The target was the phosphoribosyltransferase Apt. Its site combined aromatic-rich strands, neighbouring loops and several acidic side chains.

Target sequence: MSPSDSLSVLQDSLRDSPIIWKGDYPYFIHPISDGIPRMDADVLRATRDLIVEMVDWSKVDLVVSIEAMGLPLLAAVGDATGKPTVVIRKRQYGMEGEVQVDVATGYSQSTTYINDIKPGERILIVDDVISTGGTLEPILATLEEMGVILQDIVIAIEKGEGRERLAKERPDWPIRTLARIDIIDGRVEILR

Starting three-helix minibinder: NEREEAKELIEELLRLLYILEREGAKKNRELIHMTRDMIFDIVKQYIDDEDEEAQWIIWKLFA

A model of the two together, with the target as the first chain:
Amino acid sequence: MSPSDSLSVLQDSLRDSPIIWKGDYPYFIHPISDGIPRMDADVLRATRDLIVEMVDWSKVDLVVSIEAMGLPLLAAVGDATGKPTVVIRKRQYGMEGEVQVDVATGYSQSTTYINDIKPGERILIVDDVISTGGTLEPILATLEEMGVILQDIVIAIEKGEGRERLAKERPDWPIRTLARIDIIDGRVEILR
Amino acid sequence: NEREEAKELIEELLRLLYILEREGAKKNRELIHMTRDMIFDIVKQYIDDEDEEAQWIIWKLFA
Repeated sequence: MSPSDSLSVLQDSLRDSPIIWKGDYPYFIHPISDGIPRMDADVLRATRDLIVEMVDWSKVDLVVSIEAMGLPLLAAVGDATGKPTVVIRKRQYGMEGEVQVDVATGYSQSTTYINDIKPGERILIVDDVISTGGTLEPILATLEEMGVILQDIVIAIEKGEGRERLAKERPDWPIRTLARIDIIDGRVEILR
Repeated sequence: NEREEAKELIEELLRLLYILEREGAKKNRELIHMTRDMIFDIVKQYIDDEDEEAQWIIWKLFA
């Protein structure tokens, strides 16, 4: 499947997202971000293929994602490329070398824990959504402090200003997104 | 009670947030940021960590 075909599949699935309204604020619901409605295999394949095509795999030692909804993408990419994968968890295990991500500086309600990522490793981070960047930013900062190389960062869905803000503040962080959306007149619109 | 009043205020802030975004996210960037911060603070101070709806709102807004 060509990259333009894959992008169209992802974009069309986003356009079809149900909208839930809370306090007159609209939220889109999508299988990549929410695990519901059910994931069409073509959507997962298209999203995987977009990620795989854009990354130089000779420069990636490890693929990393954050629970929960980054994990379908992580598994699909790891299987397609043969690269090892690891999950940043919300559960503390207490293993040697475990690093706690400091949530006092972010909007996350959950502390996360990094295990089995070593200094000098070149990682791809894959995740489902970036909005403000409040979840991602403290994780990236912690990985950088550990001496991990942020080789590439690919997020499927961008909604809001977080990617642009981080691109200004940290132009050294290679954050890329597959689709940028907004909700206009009760529908998901593709901006880019 | 305080919890119910906090939930009503969150709903009003969400309404304001959407209005600000529709008027122009670039134009209203600081007001949008302040409004999100107010929602976050109200949830942290007045809403039970076990309240799944409030935590879902935070999760969706601050990804």

All structures and binding outcomes here were computed, not measured. Residues are the binder's unless marked as the target's.

The first variant swapped K to R at position 44 and K to N at position 60. K44 had no lasting partner, while K60, on helix 3, touched target Y27, hydrogen-bonded to the target F28 backbone and paired with target D34. The predicted grip loosened. N60 kept only the ring contact, so the lost polar bonds may have been responsible.

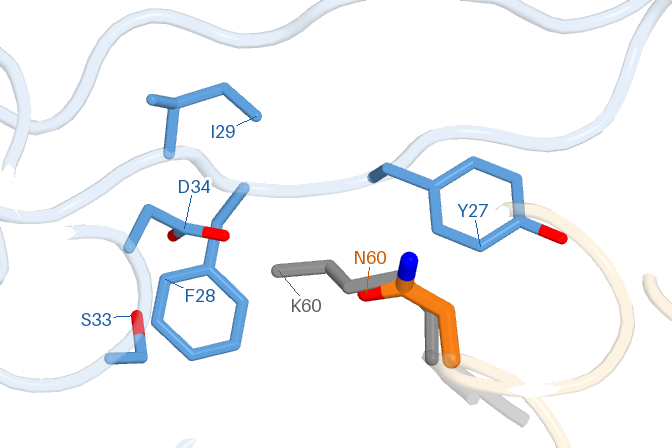
K to N at position 60, old side chain gray and new orange, with target Y27, F28 and D34 in blue. Dashes in these pictures mark polar contacts in a single prediction; the text follows the consensus of the predictions, so the two can differ.

Next came D to E at position 37, which hydrogen-bonded to target Y107, and K to R at position 60, the partner of target D34. The modelled complex formed about as readily, and the parent sequence stayed. Both replacements kept their charge and bonds, which probably explained the tie.

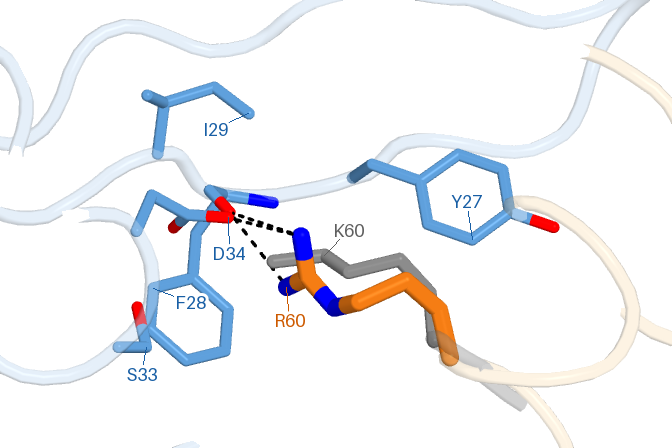
K to R at position 60, with target Y27, F28 and D34.

K to V at position 44, previously unengaged, accompanied W to R at position 59, which grazed target S33 and D34. With these swaps, predicted affinity climbed, and the variant became the parent sequence. V44 rested against target Y107, while R59 only brushed target K90. A nonpolar contact from helix 2 plausibly helped, though neither swap was tested alone.

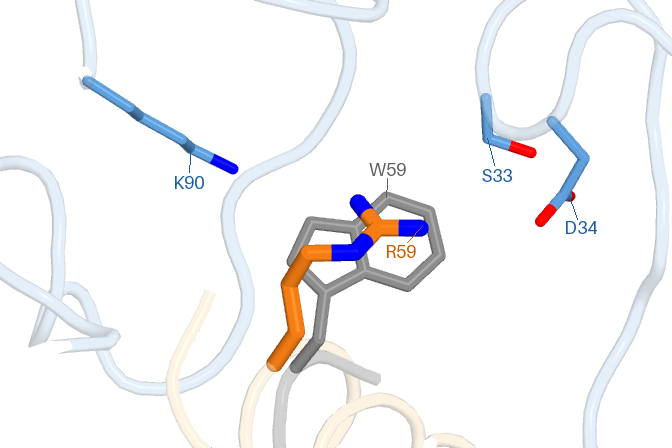
W to R at position 59, with target S33, D34 and K90.

Another variant combined E to D at position 21, F to Y at position 40 and I to L at position 57. E21 had hydrogen-bonded to target Y25, F40 had touched target A104 and Y107, and I57 had skimmed target Y27. Computed binding showed a large loss against the parent sequence. Y40 shifted to target Q109 and L57 met target Y27. The shorter D21 lost its bond and lay near target D182, suggesting charge repulsion.

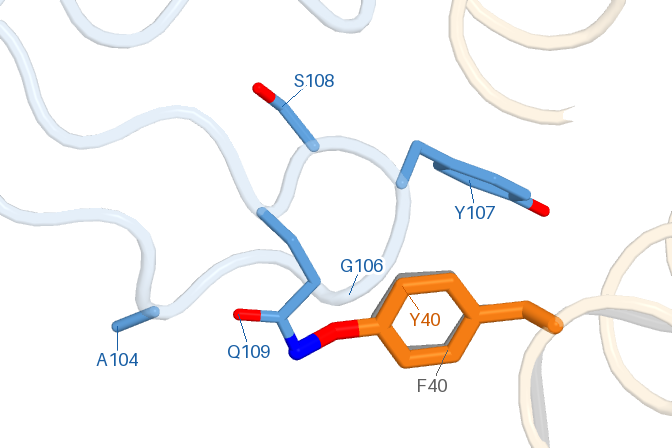
F to Y at position 40, with target A104, Y107 and Q109.

F to Y at position 40 recurred with E to Q at position 53, whose carboxylate had paired with target K22. On a quick pass, the pair seemed to hurt predicted binding. Q53 lost the salt bridge, and Y40 kept target Y107 but left target A104. Either loss could have mattered.

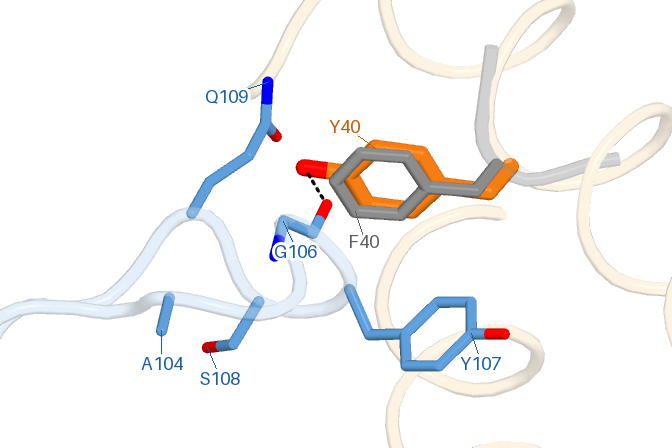
F to Y at position 40, beside target A104 and Y107.

Four swaps came together: Y to L at position 18, K to Q at position 26, F to W at position 40 and K to Y at position 60. Y18 had contacted target W21, Y25, P26 and I183, and K26 had grazed target E161 and E164. F40 had touched target A104 and Y107, and K60 target Y27 and D34. Per the model, affinity probably fell steeply. L18 lost target W21 and I183, W40 traded target A104 for T105, and Y60 gained contacts but no longer made a salt bridge. The blame could not be apportioned.

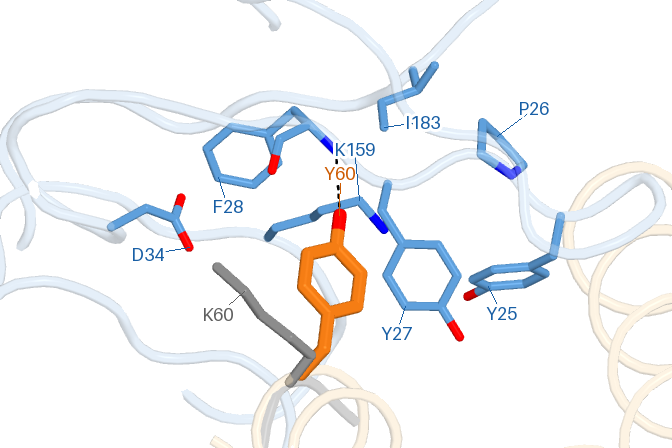
K to Y at position 60, with target Y27, F28, D34 and K159.

E to P at position 21 and L to V at position 61 altered two residues lying against target Y25. The predicted grip loosened greatly. V61 kept its contacts and added target Y27, whereas P21 held nothing steadily. Proline removed the hydrogen bond to target Y25 and may also have distorted helix 1.

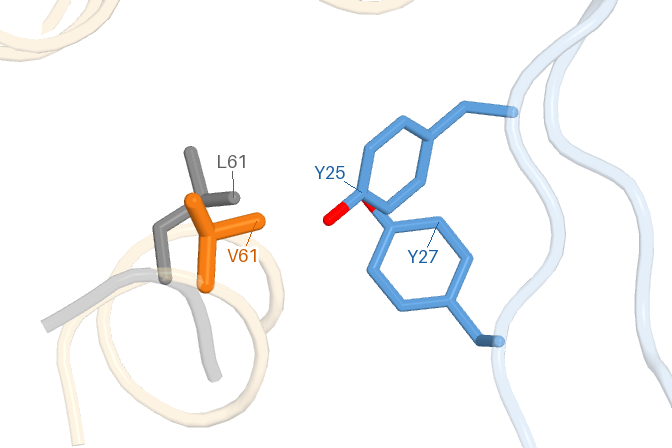
L to V at position 61, with target Y25 and Y27.

The next variant carried L to M at position 14, D to M at position 49 and A to Q at position 63. L14 had touched target K22 and Y25, while backbone bonds tied D49 to target Q109 and A63 to target S131, T132 and G133. The modelled complex formed less readily. Q63 kept those bonds and reached target V129, M14 exchanged target K22 for Y27, and M49 met target Q109. Contacts lost by F40, V44 and Q55 perhaps outweighed the additions.

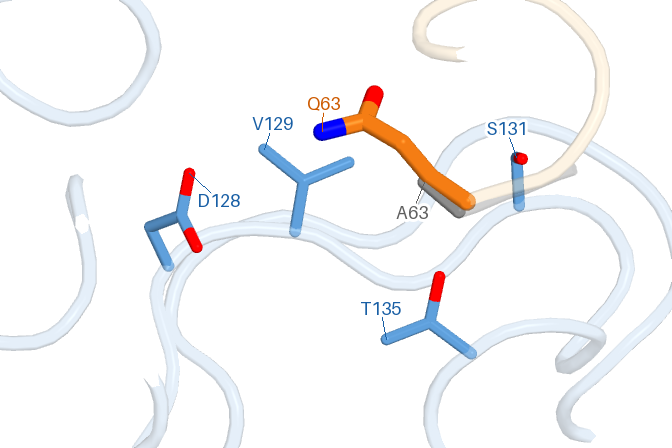
A to Q at position 63, with target V129, S131 and T135.

On helix 1, R to E at position 15 replaced the salt-bridge partner of target D24, and Y to R at position 18 replaced the ring against target W21, Y25 and P26. Predicted affinity dropped sharply. The binder could not be placed reliably, so its new contacts were unknown. Repulsion from target D24 and lost aromatic packing were plausible causes.

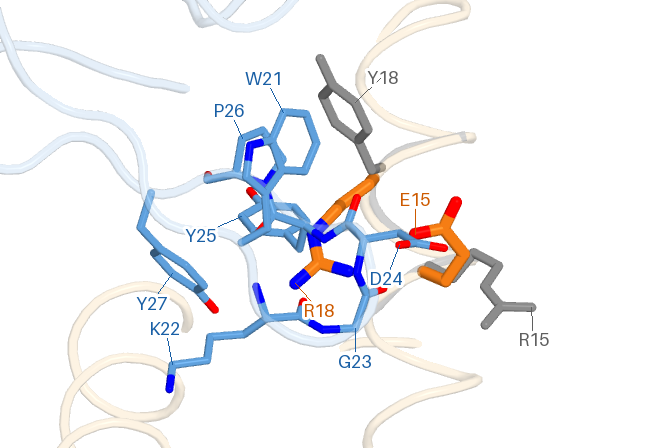
R to E at position 15 and Y to R at position 18, overlaid on the parent's pose, with target W21, D24 and Y25.

A to R at position 25 came with W to F at position 56 and I to M at position 58. A25 had grazed target E161, W56 had lain against target I20, K22, Y27 and I29, and I58 had scarcely reached target Y107. Computed binding showed a gain, making this the parent sequence. R25 bridged to target E161 and D182 despite nearby target K159, F56 kept the same neighbours, and M58 settled against target Y107. Charge pairing and added packing could both have contributed.

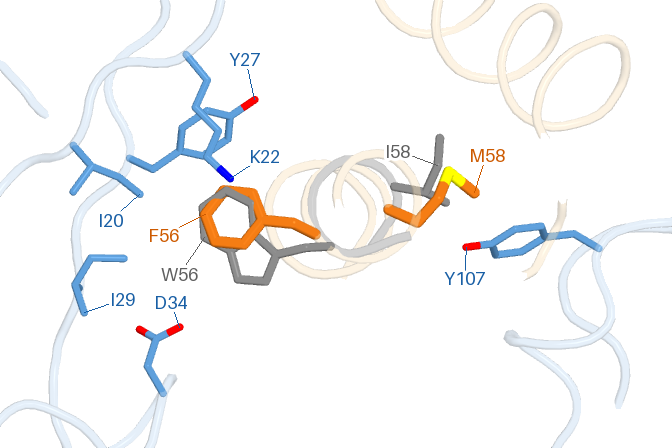
W to F at position 56 and I to M at position 58, with target K22, Y27 and Y107.

Then came R to P at position 25, K to R at position 26 and F to W at position 56. R25 had paired with target E161 and D182, K26 had brushed target E164, and F56 had covered the patch around target Y27. At a glance, the swaps seemed to hurt predicted binding. R26 paired with target E164, apparently too little to offset the bridges lost at position 25, and W56 missed target I20.

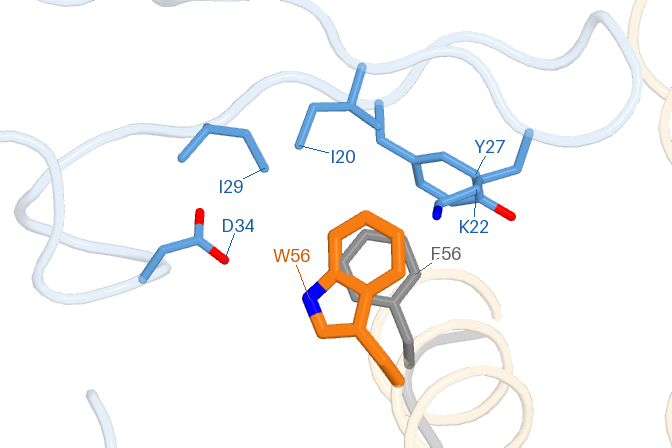
F to W at position 56, with target I20, K22, Y27 and I29.

D to K at position 49, which had engaged target Y107 and S108, was paired with A to H at position 63, backbone-bonded to the target S131 loop. The model indicated that affinity probably fell. H63 added bonds to target V129 and T135, while K49 merely skimmed target Q109. Histidine may have crowded the loop, but the contacts did not settle the cause.

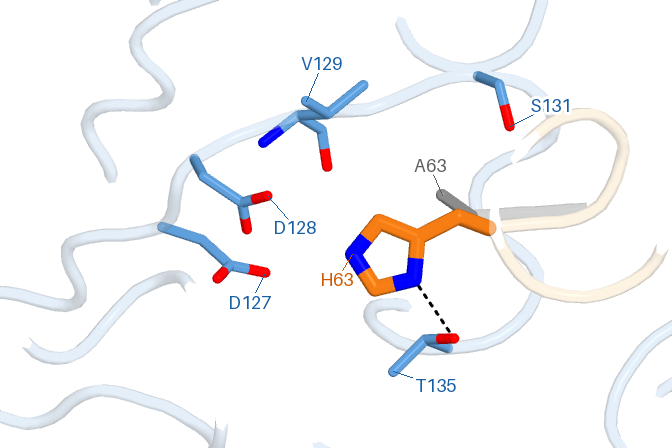
A to H at position 63, with target V129, S131 and T135.

Another variant made R to K at position 25, F to M at position 40 and F to Y at position 56. The old residues had engaged, respectively, target E161 and D182, target A104, and the target Y27 patch. The predicted grip became much looser. K25 retained both bridges, but M40 hardly reached target A104 and Y56 kept only target Y27, pointing to lost nonpolar packing.

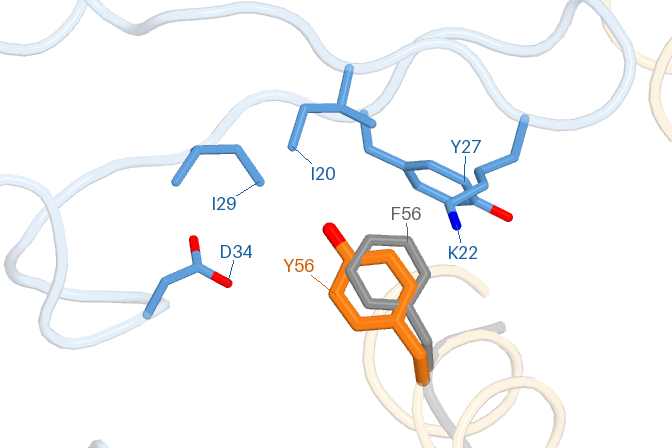
F to Y at position 56, with target I20, K22, Y27 and I29.

Helix 1 received E to N at position 11, R to T at position 15 and E to D at position 21. E11 and R15 had touched target G23, R15 had also paired with target D24, and E21 had bonded to target Y25. The modelled complex formed far less readily. N11 loosened its contact, T15 bonded to target G23 but lost the salt bridge, and D21 again sat near target D182. Poorer charge matching was a likely cause.

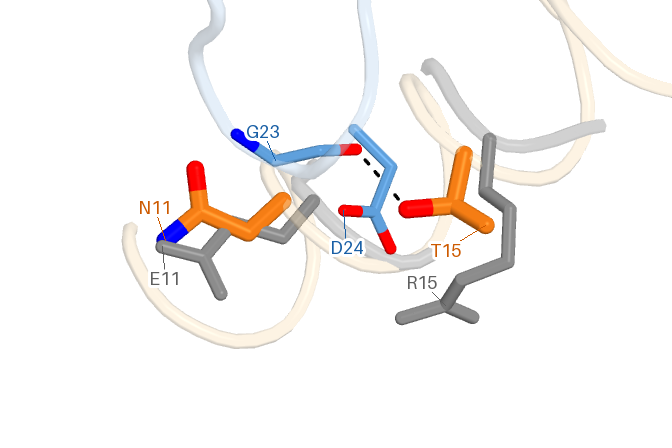
R to T at position 15 and E to N at position 11, with target G23 and D24.

L to A at position 31, R to L at position 36, V to I at position 43 and D to K at position 49 were combined. L31 had been unengaged, R36 had contacted target T132 and E161, V43 had grazed target Y107, and D49 had held target Y107 and S108. Predicted affinity climbed, and the swaps were kept. A31 stayed free, L36 touched target T132, I43 met target Y107 and K49 lay against target Q109. F40 and V44 gained target V103 and A104, respectively, so broader helix 2 packing may have outweighed the lost polar bonds.

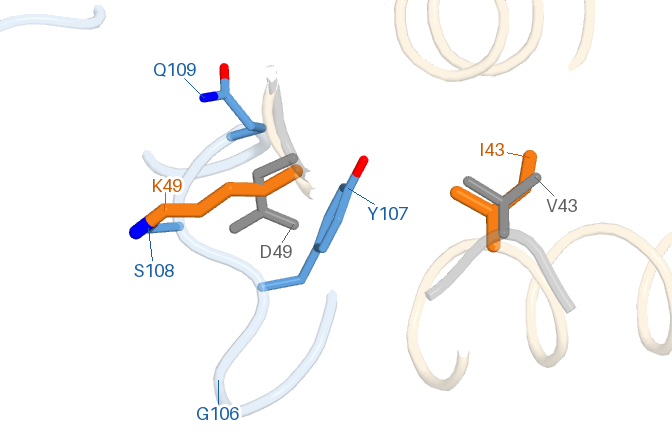
D to K at position 49 and V to I at position 43, with target Y107, S108 and Q109.

That variant was the best overall, with a confidently modelled interface and far better predicted binding than the start.

Final sequence: NEREEAKELIEELLRLLYILEREGRKKNREAIHMTLDMIFDIIVQYIDKEDEEAQFIMRKLFA

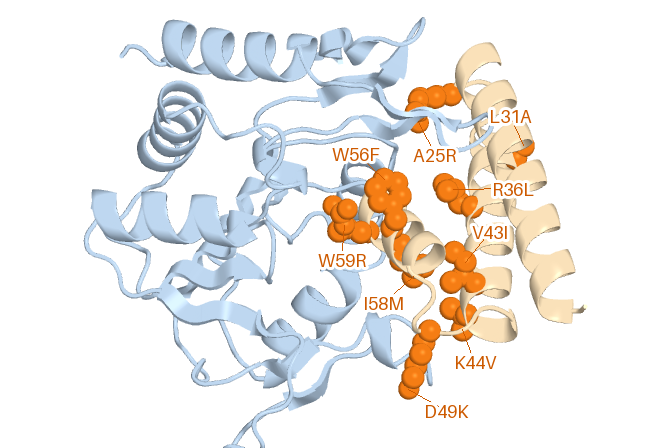
The final complex, target pale blue and binder pale orange, with side chains changed from the start as orange spheres.

The predictions favored Y18 and E21 against target Y25, and positive side chains facing acids: R15 for target D24, R25 for target E161 and D182, and K or R at position 60 for target D34. They also favored nonpolar F40, I43, V44 and M58 along target V103, A104 and Y107, F56 against target Y27, and a small A63 with its backbone bonded to the target S131 loop.

They disfavored variants that removed those positive charges, replaced Y18 or F40, put D or P at position 21, enlarged residue 63 or added a hydroxyl at position 56. Because swaps always came in groups, each single-position preference remained an inference.